A tyrosine stood out on the helical surface of the target, a PadR family transcriptional regulator from Halobacteria, where a nanobody (VHH) was modelled to bind. Every structure and every change in binding described here came from prediction, with nothing measured.

Target sequence: MATFTGFQRDQLMVIAGLDNPSGQALKEDLEKEYDSEINHGRLYPNLDTLVYSGFVEKGTIDRRTNSHQITEEGRSALTDHLEWEQQYF

Starting nanobody: EVQLVESGGGLVQTGGSLRLSCTASGSISSFNSMGWYRQVPGTQYELVAGILSNGRTGYEDSVKGRFTISRDNAKNTLYLQMNSLKPEDTGMYYCAGLQFGSDNASWGQGTQVTVSS

In silico complex, binder last:
């Protein structure tokens, strides 16, 4: 399976923990963790890569706002990564 | 730093076709993912189509069946074939990409597409 970057992993983790978040909701949670701004031009290309990879499914909240939900494949990929991390703790 | 430059925009009548091109100053094969985005005046950027290095593609629902994204590593170019154009496709179209191992996207300056009714 193609690997994701650290930023993409963080996006995927936050999406898995929130209830069908918008891109804005995702951005705000990540900004709290990073204590820095995340611009639109960085956020969306990485998020869209997760969608094309089959890890995130886009939905619609309204005409201008999409929702995001982790897929079964995305959850499996994230779980595999967490298991890798766990061997060092 | 790899730069992206779009071309192929213009004015076209409803039902017409355009082919957008995006060339890279470095090798396009260094990109893990690439995509086309568009901005309607006064709104956020909207993903139109994307393609991964393994050839997997994705499309915004409103363009499925009408637009085709492709990349040609030999010509160092990303394409967007736009058929059956509608006035709502009007906007500034941007090429963007993520190189392998990077989460900082490269963005082009944009090319205008205007579809008249």
């Amino acid at each position: 399976m193609a690997t994701f970057t650290g930023f993409q992993r963080d996006q995927l983790m936050v999406i898995a923990g929130l209830d069908n978040p918008s891109g804005q909701a995702l951005k705000e949670d990540l900004e709290k963790e990073y204590d820095s701004e995340i611009n639109h031009g960085r956020l969306y290309p990485n998020l869209d890569t997760l969608v094309y990879s089959g890890f995130v499914e886009k939905g619609t909240i309204d005409r201008r706002t999409n929702s995001h939900q982790i897929t079964e494949e995305g959850r499996s990929a994230l779980t595999d990564h967490l298991e890798w991390e766990q061997q060092y703790f | 730093e790899v730069q992206l430059v779009e071309s192929g925009g213009g004015l076209v009548q409803t039902g017409g076709s355009l082919r957008l091109s995006c060339t890279a100053s470095g090798s396009i094969s260094s990109f893990n993912s690439m995509g086309w985005y568009r901005q309607v005046p006064g709104t956020q950027y909207e993903l139109v189509a994307g393609i991964l290095s393994n050839g997997r593609t994705g499309y915004e629902d409103s363009v499925k069946g009408r637009f085709t994204i492709s990349r040609d590593n030999a010509k160092n170019t990303l394409y967007l074939q736009m058929n059956s154009l509608k006035p709502e496709d009007t906007g500034m179209y941007y090429c963007a990409g993520l190189q392998f191992g990077s989460d900082n996207a490269s963005w082009g300056q944009g090319t205008q597409v205007t579809v008249s009714s």

Residues were numbered sequentially along each chain, without an antibody numbering scheme. The tyrosine was the target's Tyr52, and the site ran from it past Thr49, Asp48, Asn46 and Pro45 to Arg42, Gly41 and His40, with Phe7 on another helix. Each mutant was built on the current lead, initially the starting nanobody, and compared with it.

## Mutant 1: Gly50→Asp

Taken on its own, Gly50→Asp appeared to disfavor predicted binding strongly. Gly50, in CDR2, had made a backbone hydrogen bond to the target's Tyr52, whereas the mutant could not be placed reliably on the target. A carboxylate here would lie near the target's Asp48, so charge repulsion and the cost of burial were plausible causes. Gly50 stayed.

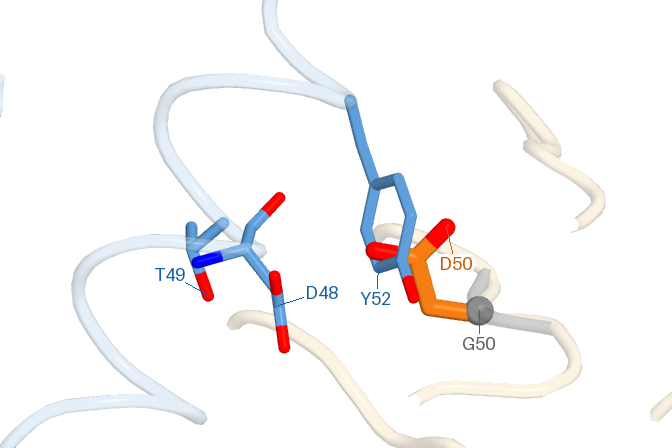
Gly50→Asp laid onto the earlier pose near the target's Asp48, Thr49 and Tyr52, with the old residue gray, the new one orange and target residues blue. Here and below, any dashes link polar atoms that lie close in one sampled model; only those that persist from model to model count as bonds in the text.

## Mutant 2: Asp103→Tyr

As I read the prediction, Asp103→Tyr was a large loss for binding. From CDR3, Asp103 had rested against the target's Phe7, formed a salt bridge with Arg42 and hydrogen-bonded through its backbone to Asn46. The tyrosine mutant had no trustworthy pose. A neutral ring could not replace the charge pairing, which probably contributed, and the substitution was dropped.

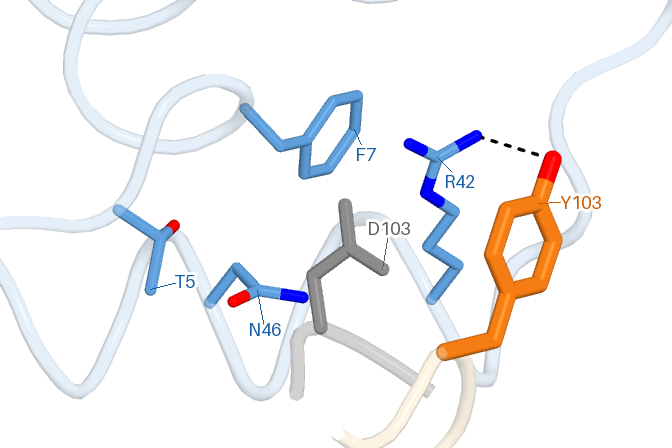
Asp103→Tyr beside the target's Thr5, Phe7, Arg42 and Asn46.

## Mutant 3: Gly58→Ser

Introduced into the current lead, Gly58→Ser produced a predicted gain in binding. Gly58, in CDR2, had only grazed the target's Tyr52, but serine packed against it. The binder's Ser33 also came into contact with that tyrosine, while Gly50 lost its backbone hydrogen bond to it. Closer packing around the ring apparently outweighed the lost bond, and this mutant became the lead.

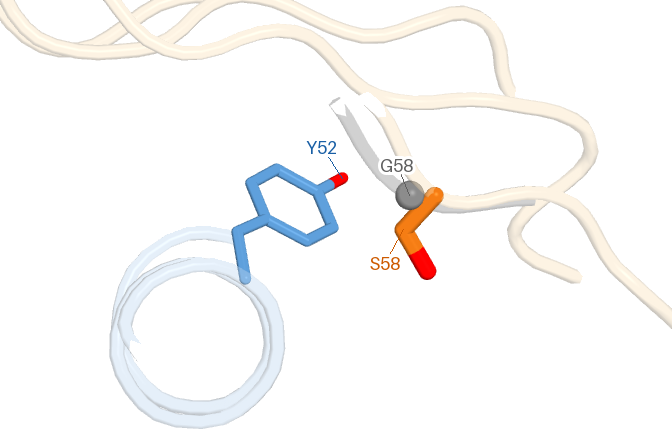
Gly58→Ser next to the target's Tyr52.

## Mutant 4: Gly35→Glu

By itself, Gly35→Glu appeared to weaken modelled binding sharply. Gly35, in CDR1, had been at the limit of contact with the target's Tyr52, and with glutamate no dependable complex emerged. I suspected that a long, charged side chain could not be accommodated between the nanobody's sheet and the target helix. The lead kept its glycine.

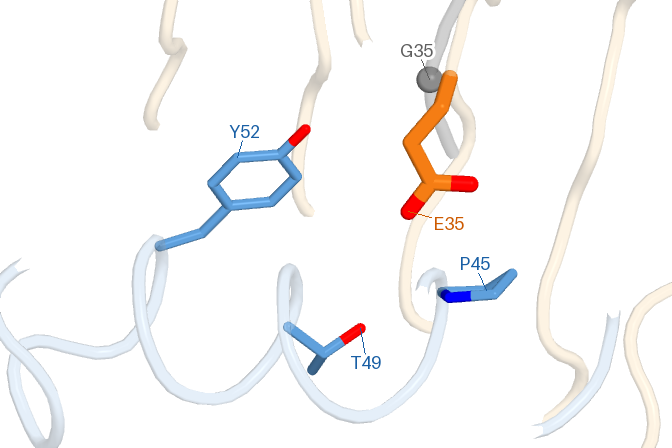
Gly35→Glu with the target's Pro45, Thr49 and Tyr52.

## Mutant 5: Ser33→Gly

To my eye, Ser33→Gly was a loss for predicted binding. Ser33, in CDR1, had hydrogen-bonded to the target's Thr49 and packed against both Thr49 and Tyr52. Glycine held no consistent contact with the target. The small hydroxyl side chain seemed well matched to the threonine, offering a polar partner at close range, and it was retained.

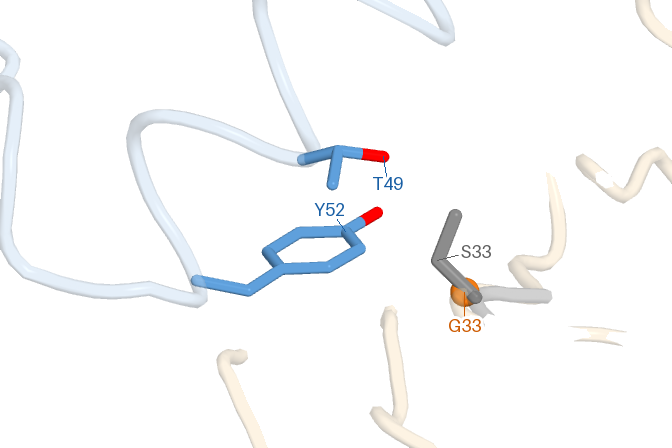
Ser33→Gly near the target's Thr49 and Tyr52.

## Mutant 6: Asn104→Gln

Placed in the current lead, Asn104→Gln improved computed binding. This CDR3 residue only brushed the target's Arg42, both before and after. The substitution preserved the amide and added one methylene, but the contacts did not explain the gain. Gln104 was carried forward alongside Ser58.

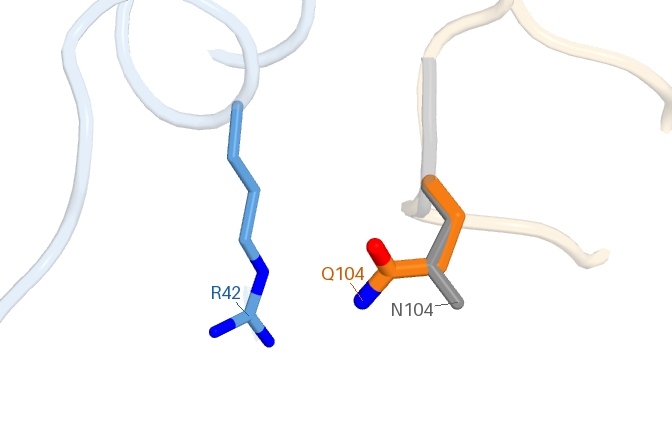
Asn104→Gln beside the target's Arg42.

## Mutant 7: Ser102→Leu

On its own, Ser102→Leu appeared to disfavor binding in the model. Serine and leucine at this CDR3 position both had only marginal contact with the target's Thr5 and Asn46. The added hydrophobic surface found nothing to pack against, though the contacts gave no clear reason for a loss. Ser102 stayed.

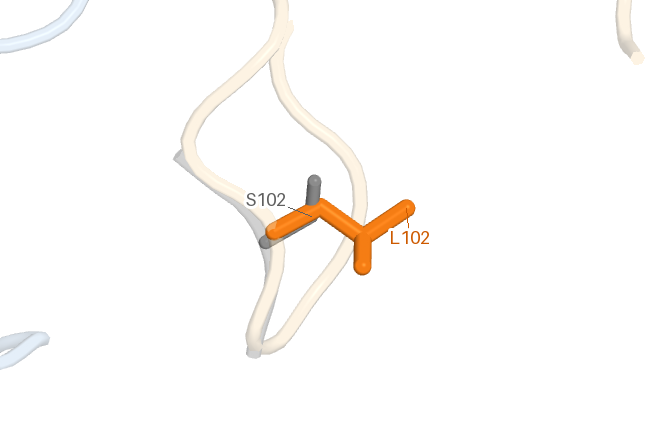
Ser102→Leu, with no target residue close enough to be drawn.

## Mutant 8: Asn32→Glu/Gly50→Ile

The way I saw it, Asn32→Glu/Gly50→Ile was a gain for predicted binding. In CDR1, Glu32 packed against the target's Thr49, which asparagine had scarcely reached. In CDR2, Ile50 packed against the target's Asp48 and Tyr52, where glycine had been left with only a glancing contact to the ring. Meanwhile the binder's Ser33 and Leu52 stopped packing against Tyr52, and its Leu98 drew away from the target's Pro45.

Isoleucine may have filled space beside the ring without bringing the charge that aspartate had. Neither substitution was tested alone, however, so the credit belonged to the pair, and both entered the lead.

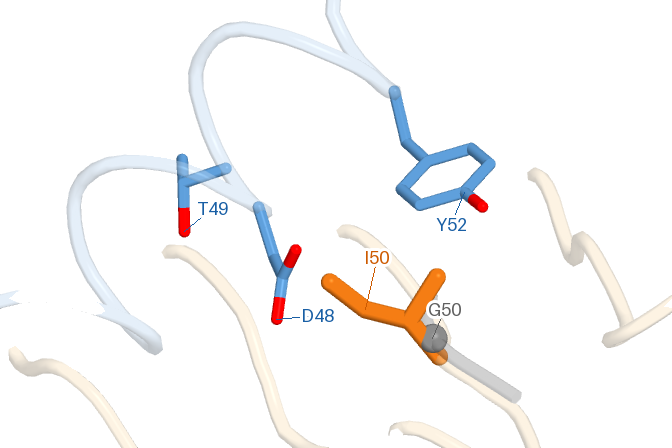
Gly50→Ile with the target's Asp48, Thr49 and Tyr52.

## Mutant 9: Ser58→His

Introduced into the current lead, Ser58→His produced no net change in predicted binding. Histidine kept serine's packing against the target's Tyr52 and added a hydrogen bond to it, and the binder's Leu52 regained contact with the same ring. These additions brought no evident benefit, suggesting that serine already supplied what this position could offer. Ser58 remained.

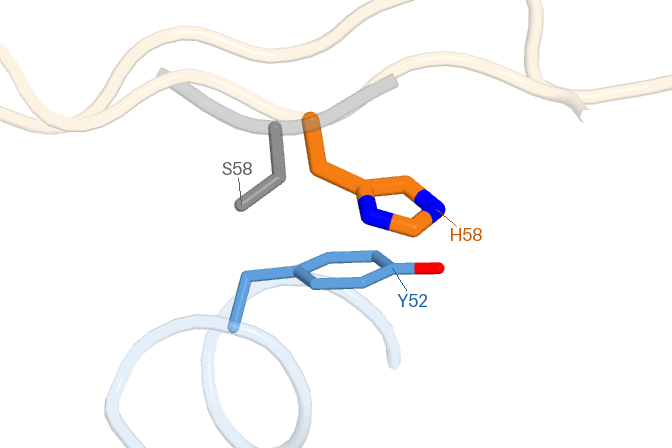
Ser58→His next to the target's Tyr52.

## Mutant 10: Ile50→Gln/Asp103→Ser

Taken together, Ile50→Gln/Asp103→Ser appeared to disfavor modelled binding heavily. Ile50 had packed against the target's Asp48 and Tyr52, while Asp103 had engaged its Phe7, Arg42 and Asn46. The double mutant yielded no reliable pose. It made a hydrophobic contact polar and removed a salt bridge at once, so either change could have been responsible. Neither was kept.

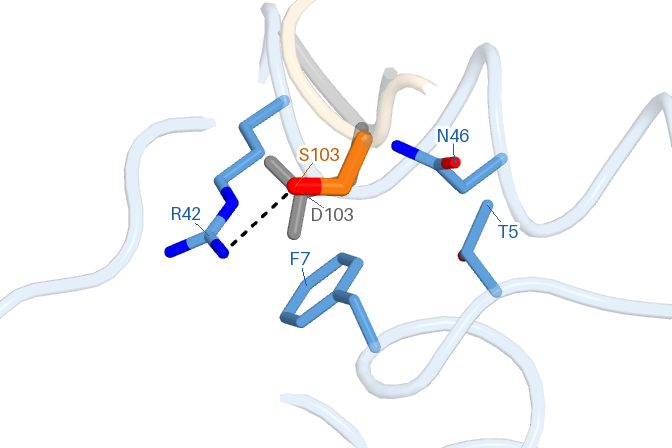
Asp103→Ser among the target's Thr5, Phe7, Arg42 and Asn46.

## Mutant 11: Asp103→Tyr

In my reading, Asp103→Tyr, now made in the updated lead, was a large loss for predicted binding. This time a pose was obtained, with tyrosine lying against the target's Phe7 and Arg42. Both the salt bridge to Arg42 and the backbone hydrogen bond to Asn46 were gone. Aromatic packing apparently could not compensate for those polar interactions, and Asp103 stayed.

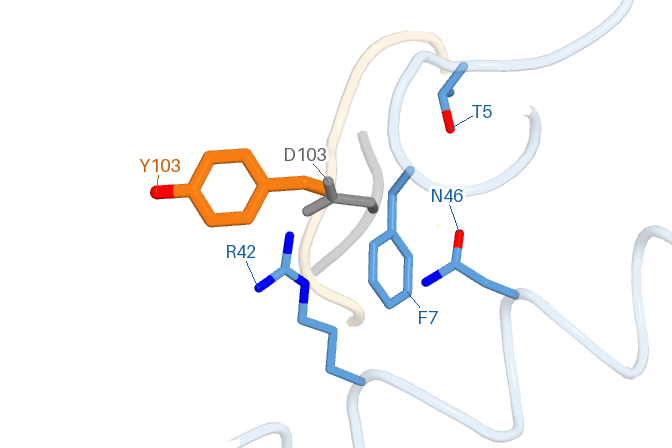
Asp103→Tyr in the updated lead, with the target's Thr5, Phe7, Arg42 and Asn46.

## Mutant 12: Ser33→Asp/Leu52→Gly

Added to the current lead, Ser33→Asp/Leu52→Gly produced a steep drop in computed binding. Ser33 had packed against and hydrogen-bonded to the target's Thr49, while the binder's Leu52, in CDR2, had only skimmed the target's Tyr52 and Ser53. The mutant did not settle into a credible complex. Aspartate may have fitted poorly beside the binder's own Glu32, or glycine may have loosened CDR2. The two effects could not be separated, and the pair was discarded.

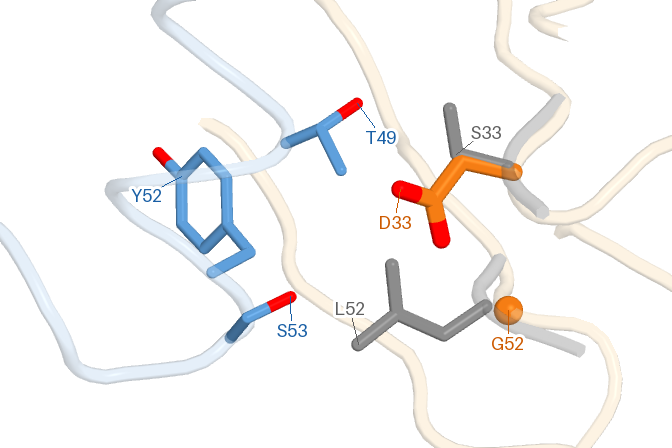
Ser33→Asp/Leu52→Gly laid onto the earlier pose near the target's Thr49, Tyr52 and Ser53.

## Mutant 13: Leu52→Val

Considered alone, Leu52→Val appeared to disfavor predicted binding. Valine packed against the target's Tyr52, whereas leucine had made only faint contact with that residue and Ser53. The contacts therefore did not account for the loss, although branching closer to the backbone might have suited CDR2 less well. The binder kept Leu52.

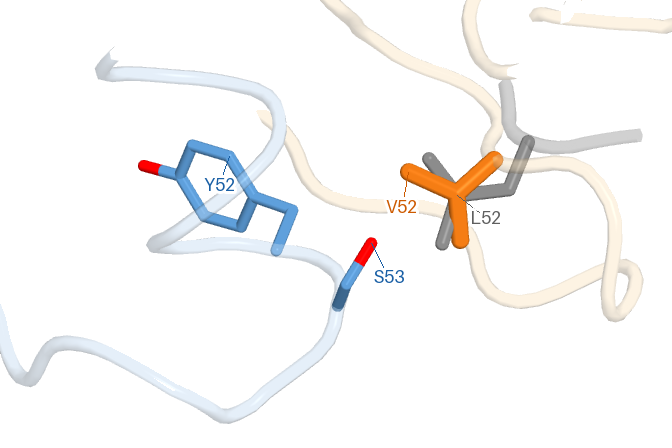
Leu52→Val beside the target's Tyr52 and Ser53.

## Mutant 14: Ser102→Arg

As I saw it, Ser102→Arg was a non-event for modelled binding. Like serine, arginine stayed at the fringe of the target's Thr5 and Asn46. Because this long side chain was tolerated, size alone was unlikely to explain the earlier loss with leucine, and the position may have preferred a polar residue. The lead was unchanged.

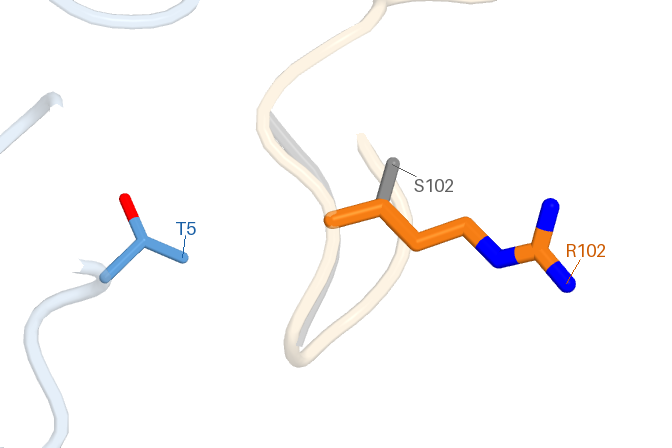
Ser102→Arg near the target's Thr5.

## Mutant 15: Asp103→Met

Introduced into the current lead, Asp103→Met produced a loss in predicted binding. Methionine kept the contact with the target's Phe7 and the backbone hydrogen bond to Asn46, and also reached Gly6. The binder's Gln104 now packed against the target's Arg42, but the salt bridge was gone. The loss was smaller than with tyrosine, perhaps because the flexible chain let the backbone bond survive. Asp103 was retained.

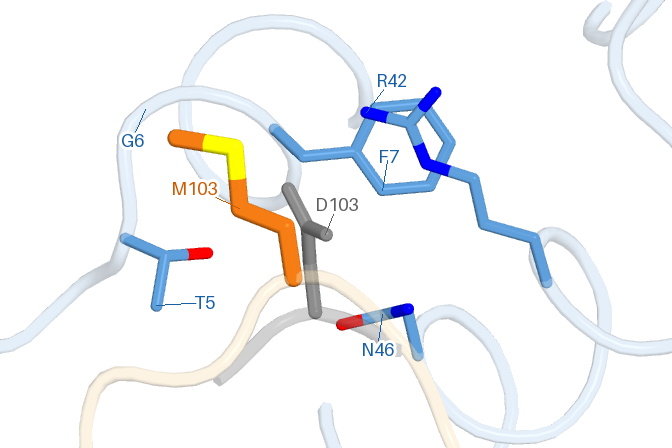
Asp103→Met with the target's Thr5, Gly6, Phe7, Arg42 and Asn46.

## Mutant 16: Asp103→Glu

Taken on its own, Asp103→Glu appeared binding-neutral in the prediction. Glutamate preserved the packing against the target's Phe7, the salt bridge with Arg42 and the backbone hydrogen bond to Asn46. It added contact with Thr5 and a hydrogen bond to the Phe7 backbone, without apparent benefit. As the only replacement here that matched aspartate, it pointed to the negative charge as the important feature. The lead kept Asp103.

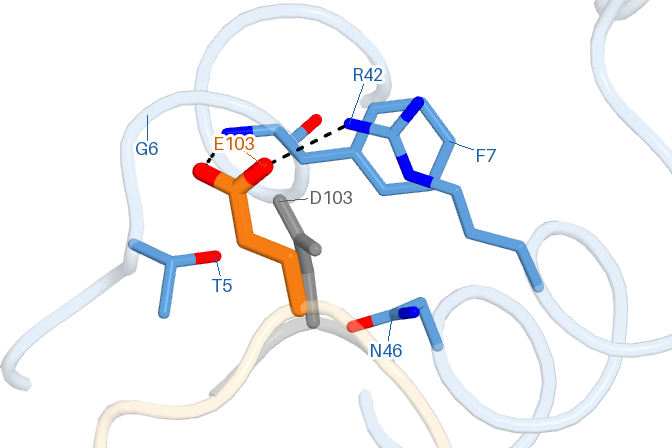
Asp103→Glu with the target's Thr5, Gly6, Phe7, Arg42 and Asn46.

## The final design

The best design was mutant 8, which carried Asn32→Glu/Gly50→Ile/Gly58→Ser/Asn104→Gln. It was predicted to bind far better than the starting nanobody, and its interface was modelled with confidence.

Final nanobody: EVQLVESGGGLVQTGGSLRLSCTASGSISSFESMGWYRQVPGTQYELVAIILSNGRTSYEDSVKGRFTISRDNAKNTLYLQMNSLKPEDTGMYYCAGLQFGSDQASWGQGTQVTVSS

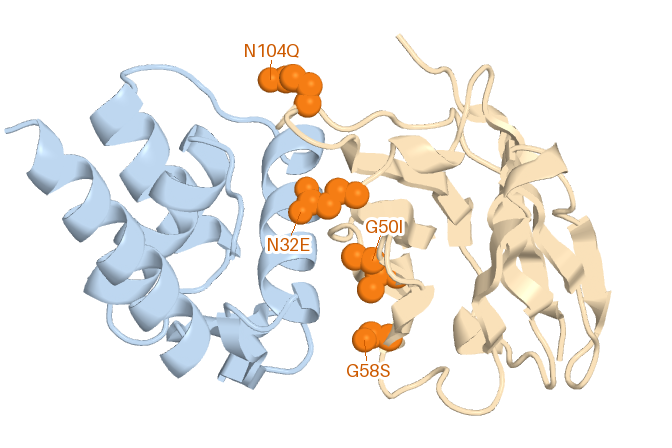
The whole final complex, with the target pale blue, the binder pale orange and side chains that differ from the start as orange spheres.

## What the target wanted

The predictions favored an acidic residue, Asp or Glu, at binder position 103, pairing with the target's Arg42 beside Phe7 and Asn46. Around the target's Tyr52, they favored packing from Ser or His at binder position 58 and from Ile50, whose benefit was seen only together with Glu32. Against the target's Thr49, they favored the small hydrogen-bonding Ser33. Gln104 was preferred to asparagine for reasons the contacts left open.

Other binder residues supported the interface but were never varied. In the framework, Tyr37 hydrogen-bonded to the target's Asp48, Gln44 to His40 and Trp107 to the Gly41 backbone, while Leu47 packed against Asp48 and Tyr52. In CDR3, Leu98 and Ala105 packed against the target's Asn46 and Pro45, respectively.

On the binder, the predictions argued against Glu at 35, Asp at 50, uncharged replacements at 103, Gly at 33, Val at 52 and Leu at 102. Extra contacts alone did not ensure better predicted binding, and the designs that fared best kept the salt bridge and the Thr49 hydrogen bond while packing around the target's tyrosine.